The target was the Activator of Hsp90 ATPase homologue 1/2-like C-terminal domain-containing protein from Mycobacteriaceae.

Target sequence: MMFRRASNRTLSKSIRLAAPPARVWELITTVASITEWYDAWDAVESAGDEERLQVGTSFRLIRHRVGHDDIALCRVISVEAPRRLCWLQYAENLPTMSVEFDLVHLTEETTLLNHTRTWVEPQPLS

Starting minibinder sequence: QDYYIEQFDEPGAIVEVVDENDKVIGNALFDSKDPSGKQKFKVLIYDDKKKLKYDLTIIYDPKTNLLTVNGVTMTPKEFLKLIR

Structure prediction before any mutation:
Amino acid sequence: MMFRRASNRTLSKSIRLAAPPARVWELITTVASITEWYDAWDAVESAGDEERLQVGTSFRLIRHRVGHDDIALCRVISVEAPRRLCWLQYAENLPTMSVEFDLVHLTEETTLLNHTRTWVEPQPLS
Amino acid sequence: QDYYIEQFDEPGAIVEVVDENDKVIGNALFDSKDPSGKQKFKVLIYDDKKKLKYDLTIIYDPKTNLLTVNGVTMTPKEFLKLIR
């Protein structure tokens, strides 16, 4: 067997934003703005000229630490405007994960942003 | 253990890539299935120091048990040999 099915672990968080879904979508899909809202990371670097995330976009997320940087490599795998963005994220010191953002329209001026990270559950020791 | 699982049901499912000795050498993410049943995966392969070695898009055809990588079609055994 070359690709082994494994149990996934999922962590989800939700945040209510005082902005319409289209405005939130513009913010989360603008490459230069990623670190304005995704505050786990300090910088974003892209190899391309793309202003917006699209399927196939590759970028780096950088977290500054004392003495080193944590670097995550990201590749966008799904974009369903204005509702769903998903990328694959790899970092040496973190599990490889899928990262998904889903927008839910609550009111004309309020959006629920769902952030879901999924990775392979560590195998139990027996 | 000689082919992909044909029934990945949800985009975002992440799986382990294993070599012939069941050593985990990477991860794959199921992306999509086309109308013919071919499955698209985003595949990351790591070296022995857990550094990224390959970042690949793979098309798997369950009817033939063949992989297409960068337009080159091969068996799973040939693929594992190539990425060592």

All structures and binding effects described here were predicted by computation, and none was measured.

## Variant 1: N27E

N27E was predicted to bind worse than the starting design. On the binder's second strand, N27 had rested against target T96. A negative charge may have suited that spot less well than a neutral amide, but the variant could not be placed reliably on the target, so its new contacts were unknown.

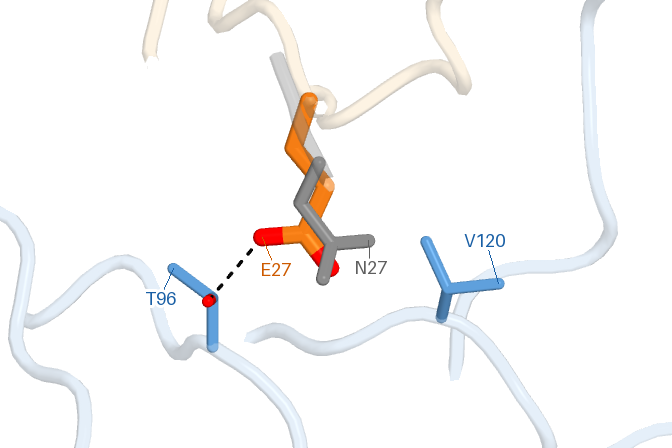
N27E is shown with target T96 and V120, with the old side chain in gray, the new one in orange and target residues in blue. Here and below, any dashes link polar atoms that lie close in one sampled model; the text goes by what most predictions agree on, which may be fewer bonds.

## Variant 2: F8Q/A28L/L44Y

With F8Q/A28L/L44Y, the modelled interface deteriorated. The binder's loop residue F8 had only grazed target R5, while its strand residues A28 and L44 had met target F3 and L88, respectively. Enlarging both strand residues may have crowded these hydrophobic contacts, although no dependable complex emerged and no single mutation could be blamed.

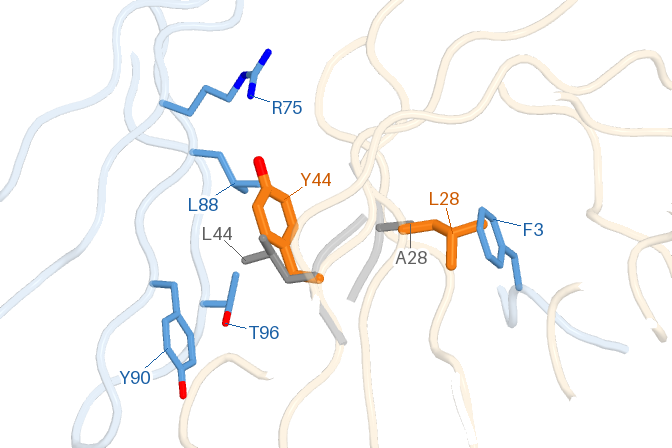
L44Y and A28L are overlaid on the earlier design's pose, with target F3, L88 and Y90.

## Variant 3: K50N

Predicted affinity fell with K50N. In a binder loop, K50 had formed a backbone hydrogen bond to target Y90. Asparagine could in principle have kept such a bond, and the variant's position was uncertain, so the contacts did not explain the loss.

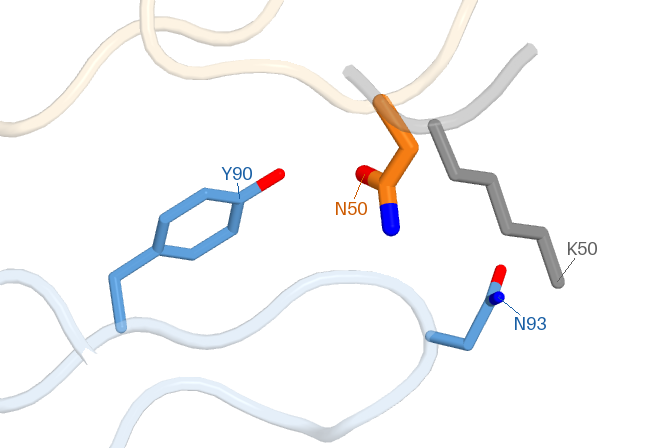
K50N appears with target Y90 and N93.

## Variant 4: L44F

L44F was predicted to be deleterious. L44, on the binder's third strand, had lain against target L88. Phenylalanine preserved the hydrophobic character, which suggested that the difficulty was the size or rigidity of its ring, though there was no trustworthy bound structure to confirm this.

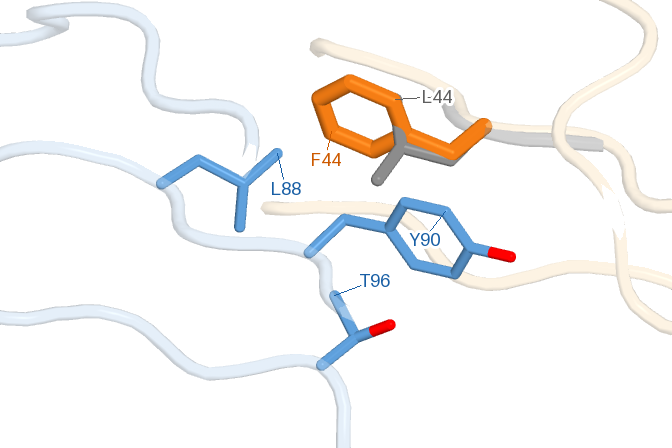
L44F is superimposed on the earlier design's pose, with target L88, Y90 and T96.

## Variant 5: E16D

E16D was predicted to be damaging. On the binder's first strand, E16 had held target R4 through both a main-chain hydrogen bond and a salt bridge, while also touching target V120. Aspartate has the same charge but is one methylene shorter. Its contacts could not be assigned, but lost reach was a plausible cause.

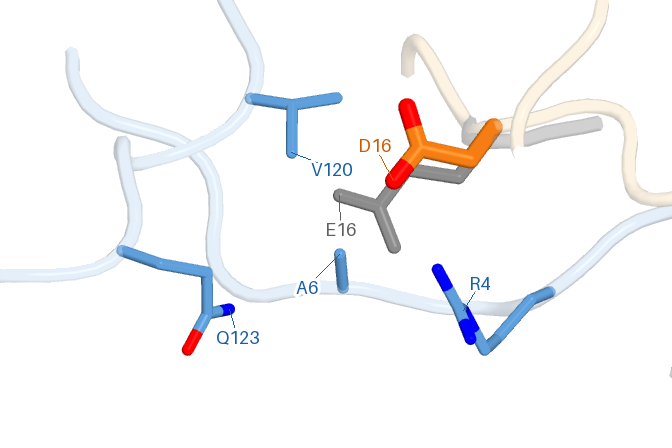
E16D is drawn with target R4, A6 and V120.

## Variant 6: V18Y

The modelled interface deteriorated with V18Y. Farther along the binder's first strand, V18 had paired its backbone with target M2 and leaned against target M2 and R4. A compact, β-branched valine suits a strand, and the bulkier tyrosine may have disturbed this pairing. How the variant bound remained unresolved.

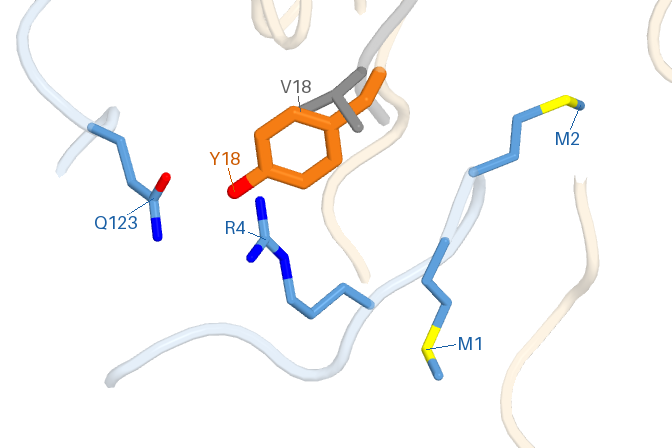
V18Y is shown alongside target M1, M2 and R4.

## Variant 7: L29Y/D31E/L80V

L29Y/D31E/L80V was predicted to bind worse. On the binder's second strand, L29 had covered target I77 and L88, whereas D31 had no consistent partner. The binder's helical L80 had only brushed target M2. A poorly fitting ring at position 29 was therefore one possibility, but three mutations and an uncertain placement left the cause open.

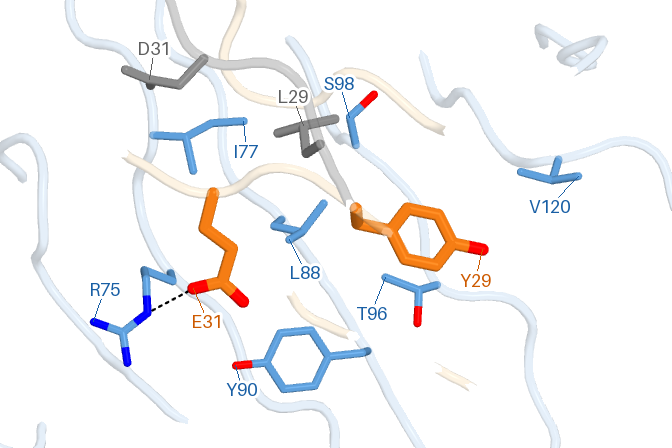
L29Y and D31E appear with target residues including R75, I77 and L88.

## Variant 8: L29F/F41H/L44Q

For L29F/F41H/L44Q, predicted affinity fell. All three binder positions had made hydrophobic contacts: L29 with target I77 and L88, F41 with target F3, and L44 with target L88. No reliable arrangement was found for the variant. The more polar histidine and glutamine may have matched these partners poorly, or the new ring may have crowded them.

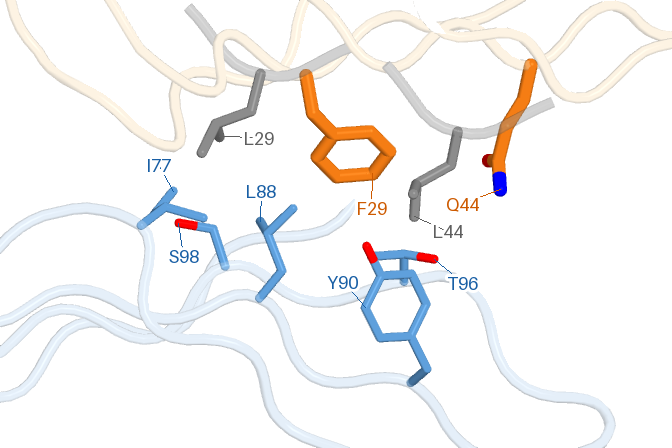
L29F and L44Q are drawn with target I77, L88 and Y90.

## Variant 9: Q1M

Q1M was predicted to be deleterious. The binder's N-terminal glutamine had made no lasting contact with the target, and the methionine replacing it could not be located with confidence. The contacts offered no explanation.

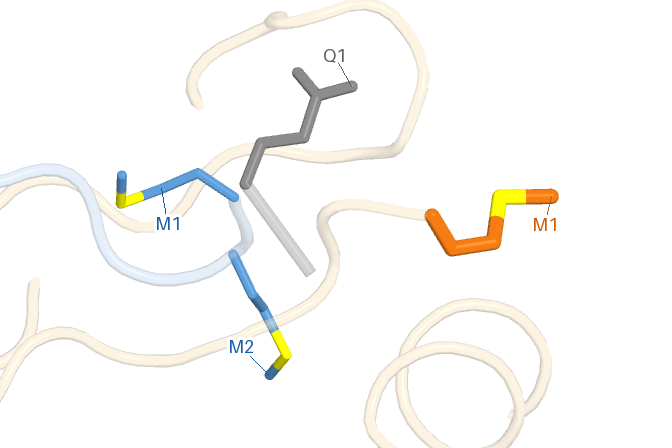
Binder mutation Q1M is laid onto the earlier design's pose, with the target's own M1 and M2.

## Variant 10: I5W/V17A/K50I

I5W/V17A/K50I was predicted to be damaging, leaving the starting sequence as the best design so far. Binder V17 had pressed against target F3, which binder I5 had only skimmed, and the backbone of binder K50 had bonded to target Y90. Alanine may have removed useful packing around target F3, but the complex was poorly defined and the three effects were inseparable.

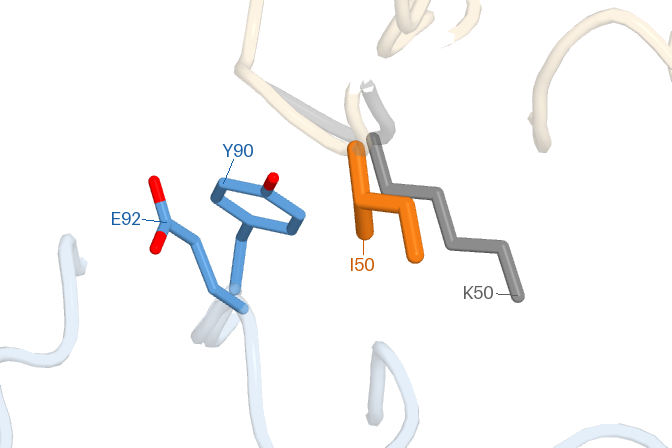
K50I is overlaid on the earlier design's pose, with target Y90 and E92.

## Variant 11: L29R

Predicted affinity rose with L29R, which became the best design so far. Arginine kept the leucine's contacts with target I77 and L88 and also reached target C86. Its long aliphatic stem probably served as a hydrophobic surface while allowing the charged tip to remain exposed.

Neighbouring contacts shifted as well. Binder N27 gained a contact with target L88 and a hydrogen bond to the backbone of target Q89. Binder I14 exchanged target M97 and W119 for S98, and binder Y46 lost its hydrogen bond to target T96.

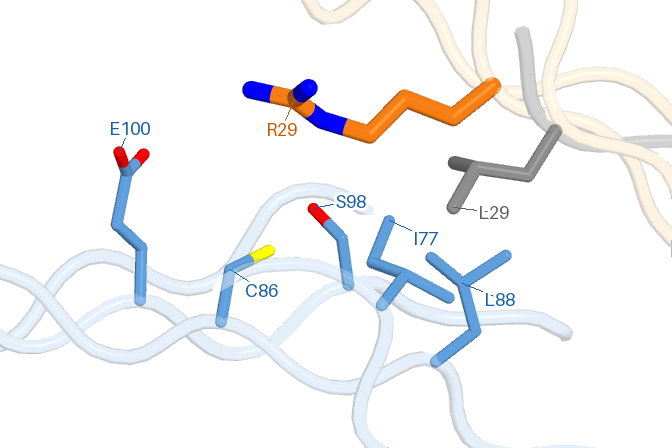
L29R is shown with target I77, C86, L88, S98 and E100.

## Variant 12: F79D

F79D was predicted to bind far worse than the L29R design. From the binder's helix, F79 had contacted target M2, a favourable pairing of an aromatic ring with methionine. Aspartate probably removed that packing and put a charge in nonpolar surroundings, although no credible binding mode was available to inspect.

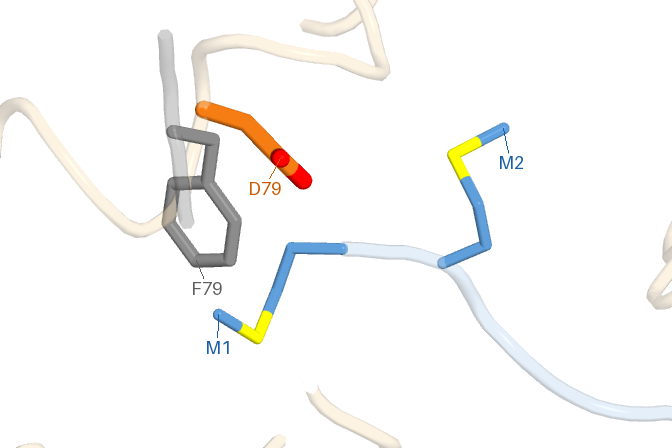
F79D appears with target M1 and M2.

## Variant 13: E16Y/V17M/R29K

The modelled interface deteriorated sharply with E16Y/V17M/R29K. Tyrosine could not reproduce the salt bridge from binder E16 to target R4. Methionine changed the shape of a residue that had met target F3, and lysine replaced the arginine spanning target I77, C86 and L88. Any of these could have contributed, and the new contacts were undetermined.

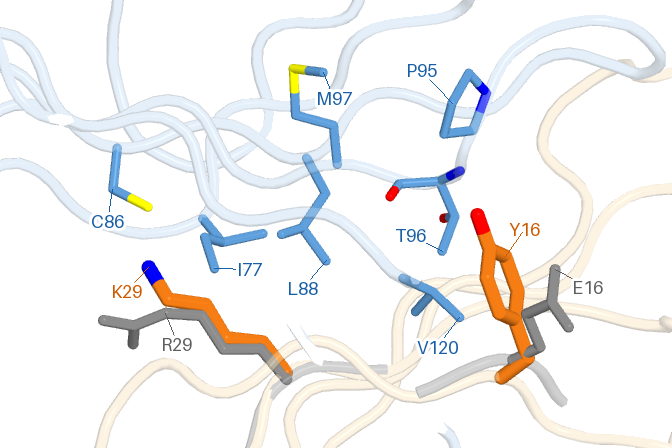
E16Y and R29K are superimposed on the earlier design's pose, with target I77, C86, L88 and V120.

## Variant 14: E16Q/V24I/F41W

E16Q/V24I/F41W was predicted to be strongly deleterious. Glutamine kept the length of binder E16 but lacked the charge that had complemented target R4. The binder's loop residue V24 had only glanced off target R4 and Y90, while tryptophan enlarged a ring that had touched target F3. The variant had no convincing placement, but its result was consistent with position 16 needing both charge and reach.

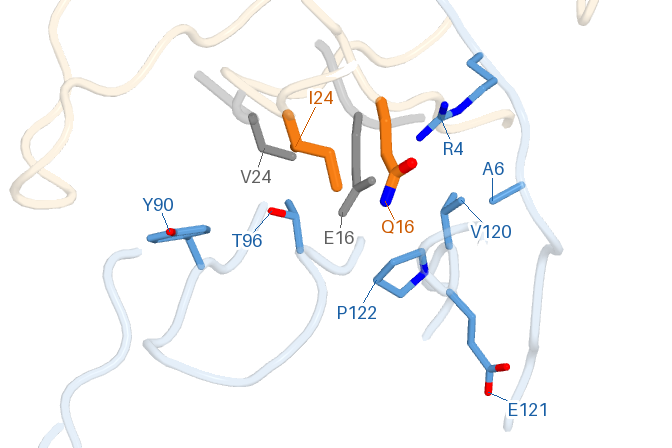
E16Q and V24I are drawn with target R4, A6, Y90 and V120.

## Variant 15: K42H

K42H was predicted to be advantageous, making L29R/K42H the best design so far. On the binder's third strand, both lysine and histidine contacted target I77, so the local contact did not explain the gain.

The benefit may have been indirect. Binder F8 now met target F3, binder R29 formed a hydrogen bond to target S98, and binder Y46 recovered its bond to target T96. In exchange, binder I14 lost contact with target T96, and binder N27 released target L88 and Q89.

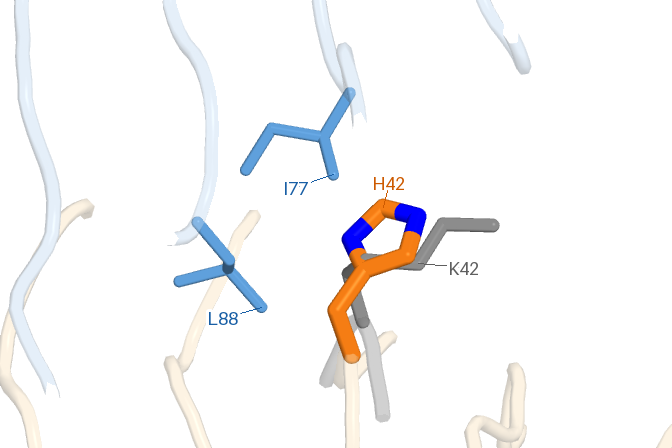
K42H is shown alongside target I77 and L88.

## Variant 16: L44M/Y46K/K50N

With L44M/Y46K/K50N, the modelled interface improved, and all three mutations joined the best design so far. Binder M44 retained the contact with target L88, perhaps because a flexible, nonpolar chain fitted more readily than a ring or an amide. On the same strand, K46 still lay against target Y90 but lacked the tyrosine's hydrogen bond to target T96. Binder N50 kept the backbone bond to target Y90 and added a hydrogen bond to target N93. Elsewhere, binder I58 replaced V43 against target F3.

K50N alone had been predicted to be damaging in the starting design. Its effect may therefore have depended on the surrounding sequence, or the other two mutations may have outweighed it.

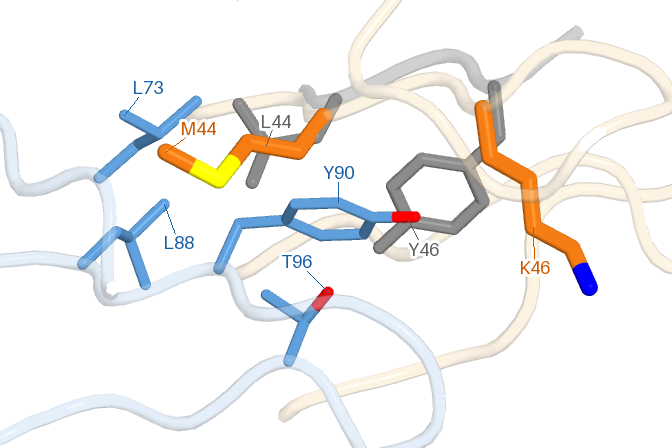
L44M and Y46K appear with target L73, L88, Y90 and T96.

## Variant 17: F8Y

F8Y was predicted to be roughly neutral and was not carried forward. The binder's loop residue F8 had touched target F3 and R5, whereas tyrosine kept only R5. This particular contact with target F3 seemed dispensable, perhaps because several other binder residues surrounded that ring.

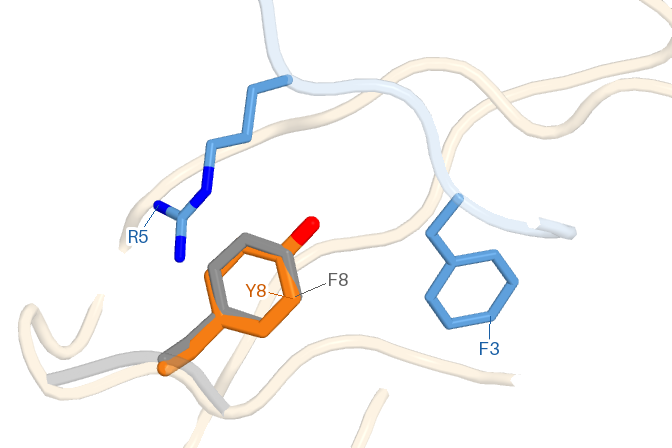
F8Y is drawn with target F3 and R5.

## The resulting design

The best design overall carried L29R/K42H/L44M/Y46K/K50N. It was predicted to bind far better than the starting design, and its interface was modelled with confidence.

Final sequence: QDYYIEQFDEPGAIVEVVDENDKVIGNARFDSKDPSGKQKFHVMIKDDKNKLKYDLTIIYDPKTNLLTVNGVTMTPKEFLKLIR

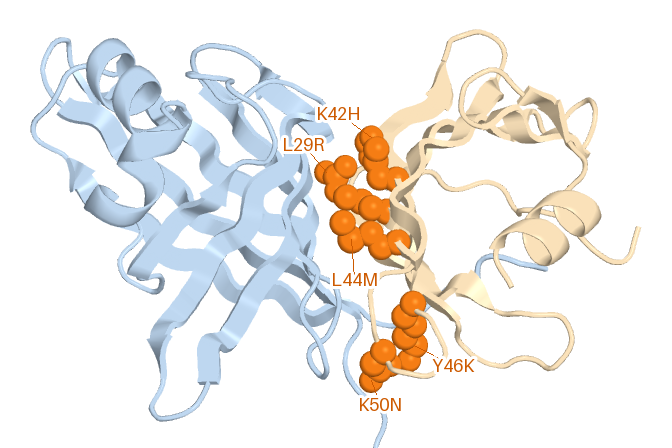
The whole final complex is shown with the target in pale blue, the binder in pale orange and side chains that differ from the start as orange spheres.

## What the predictions favoured

The predictions favoured a binder that paired its backbone with the target's N-terminal segment and enclosed the nonpolar side chains there. Binder D2, Y4, E16 and V18 supplied the pairing. Hydrophobic binder residues, including V15, V17, A28, F41 and I58, surrounded target F3, while binder V18, F79 and L80 met target M2. Acidic side chains complemented the target's arginines, with binder E16 bridging to R4, E6 and E10 to R5, and D55 to R75.

Against the target's strands, the preferred side chains were mostly long and flexible: arginine at binder position 29 over target I77 and L88 and, as part of a combined change, methionine at 44 over L88 and lysine at 46 over Y90. Histidine was preferred to lysine at 42. Binder I14 added hydrophobic contact around target M97 and V120, and binder N50 and K51 offered polar partners to target N93 and E92.

Single mutations argued against shortening binder E16, placing tyrosine at 18 or phenylalanine at 44, and introducing an acid at 27 or, especially, 79. Combined mutations suggested, less firmly, avoiding aromatic rings at 29, loss of the charge at 16, and changes to binder V17 and F41 beside target F3.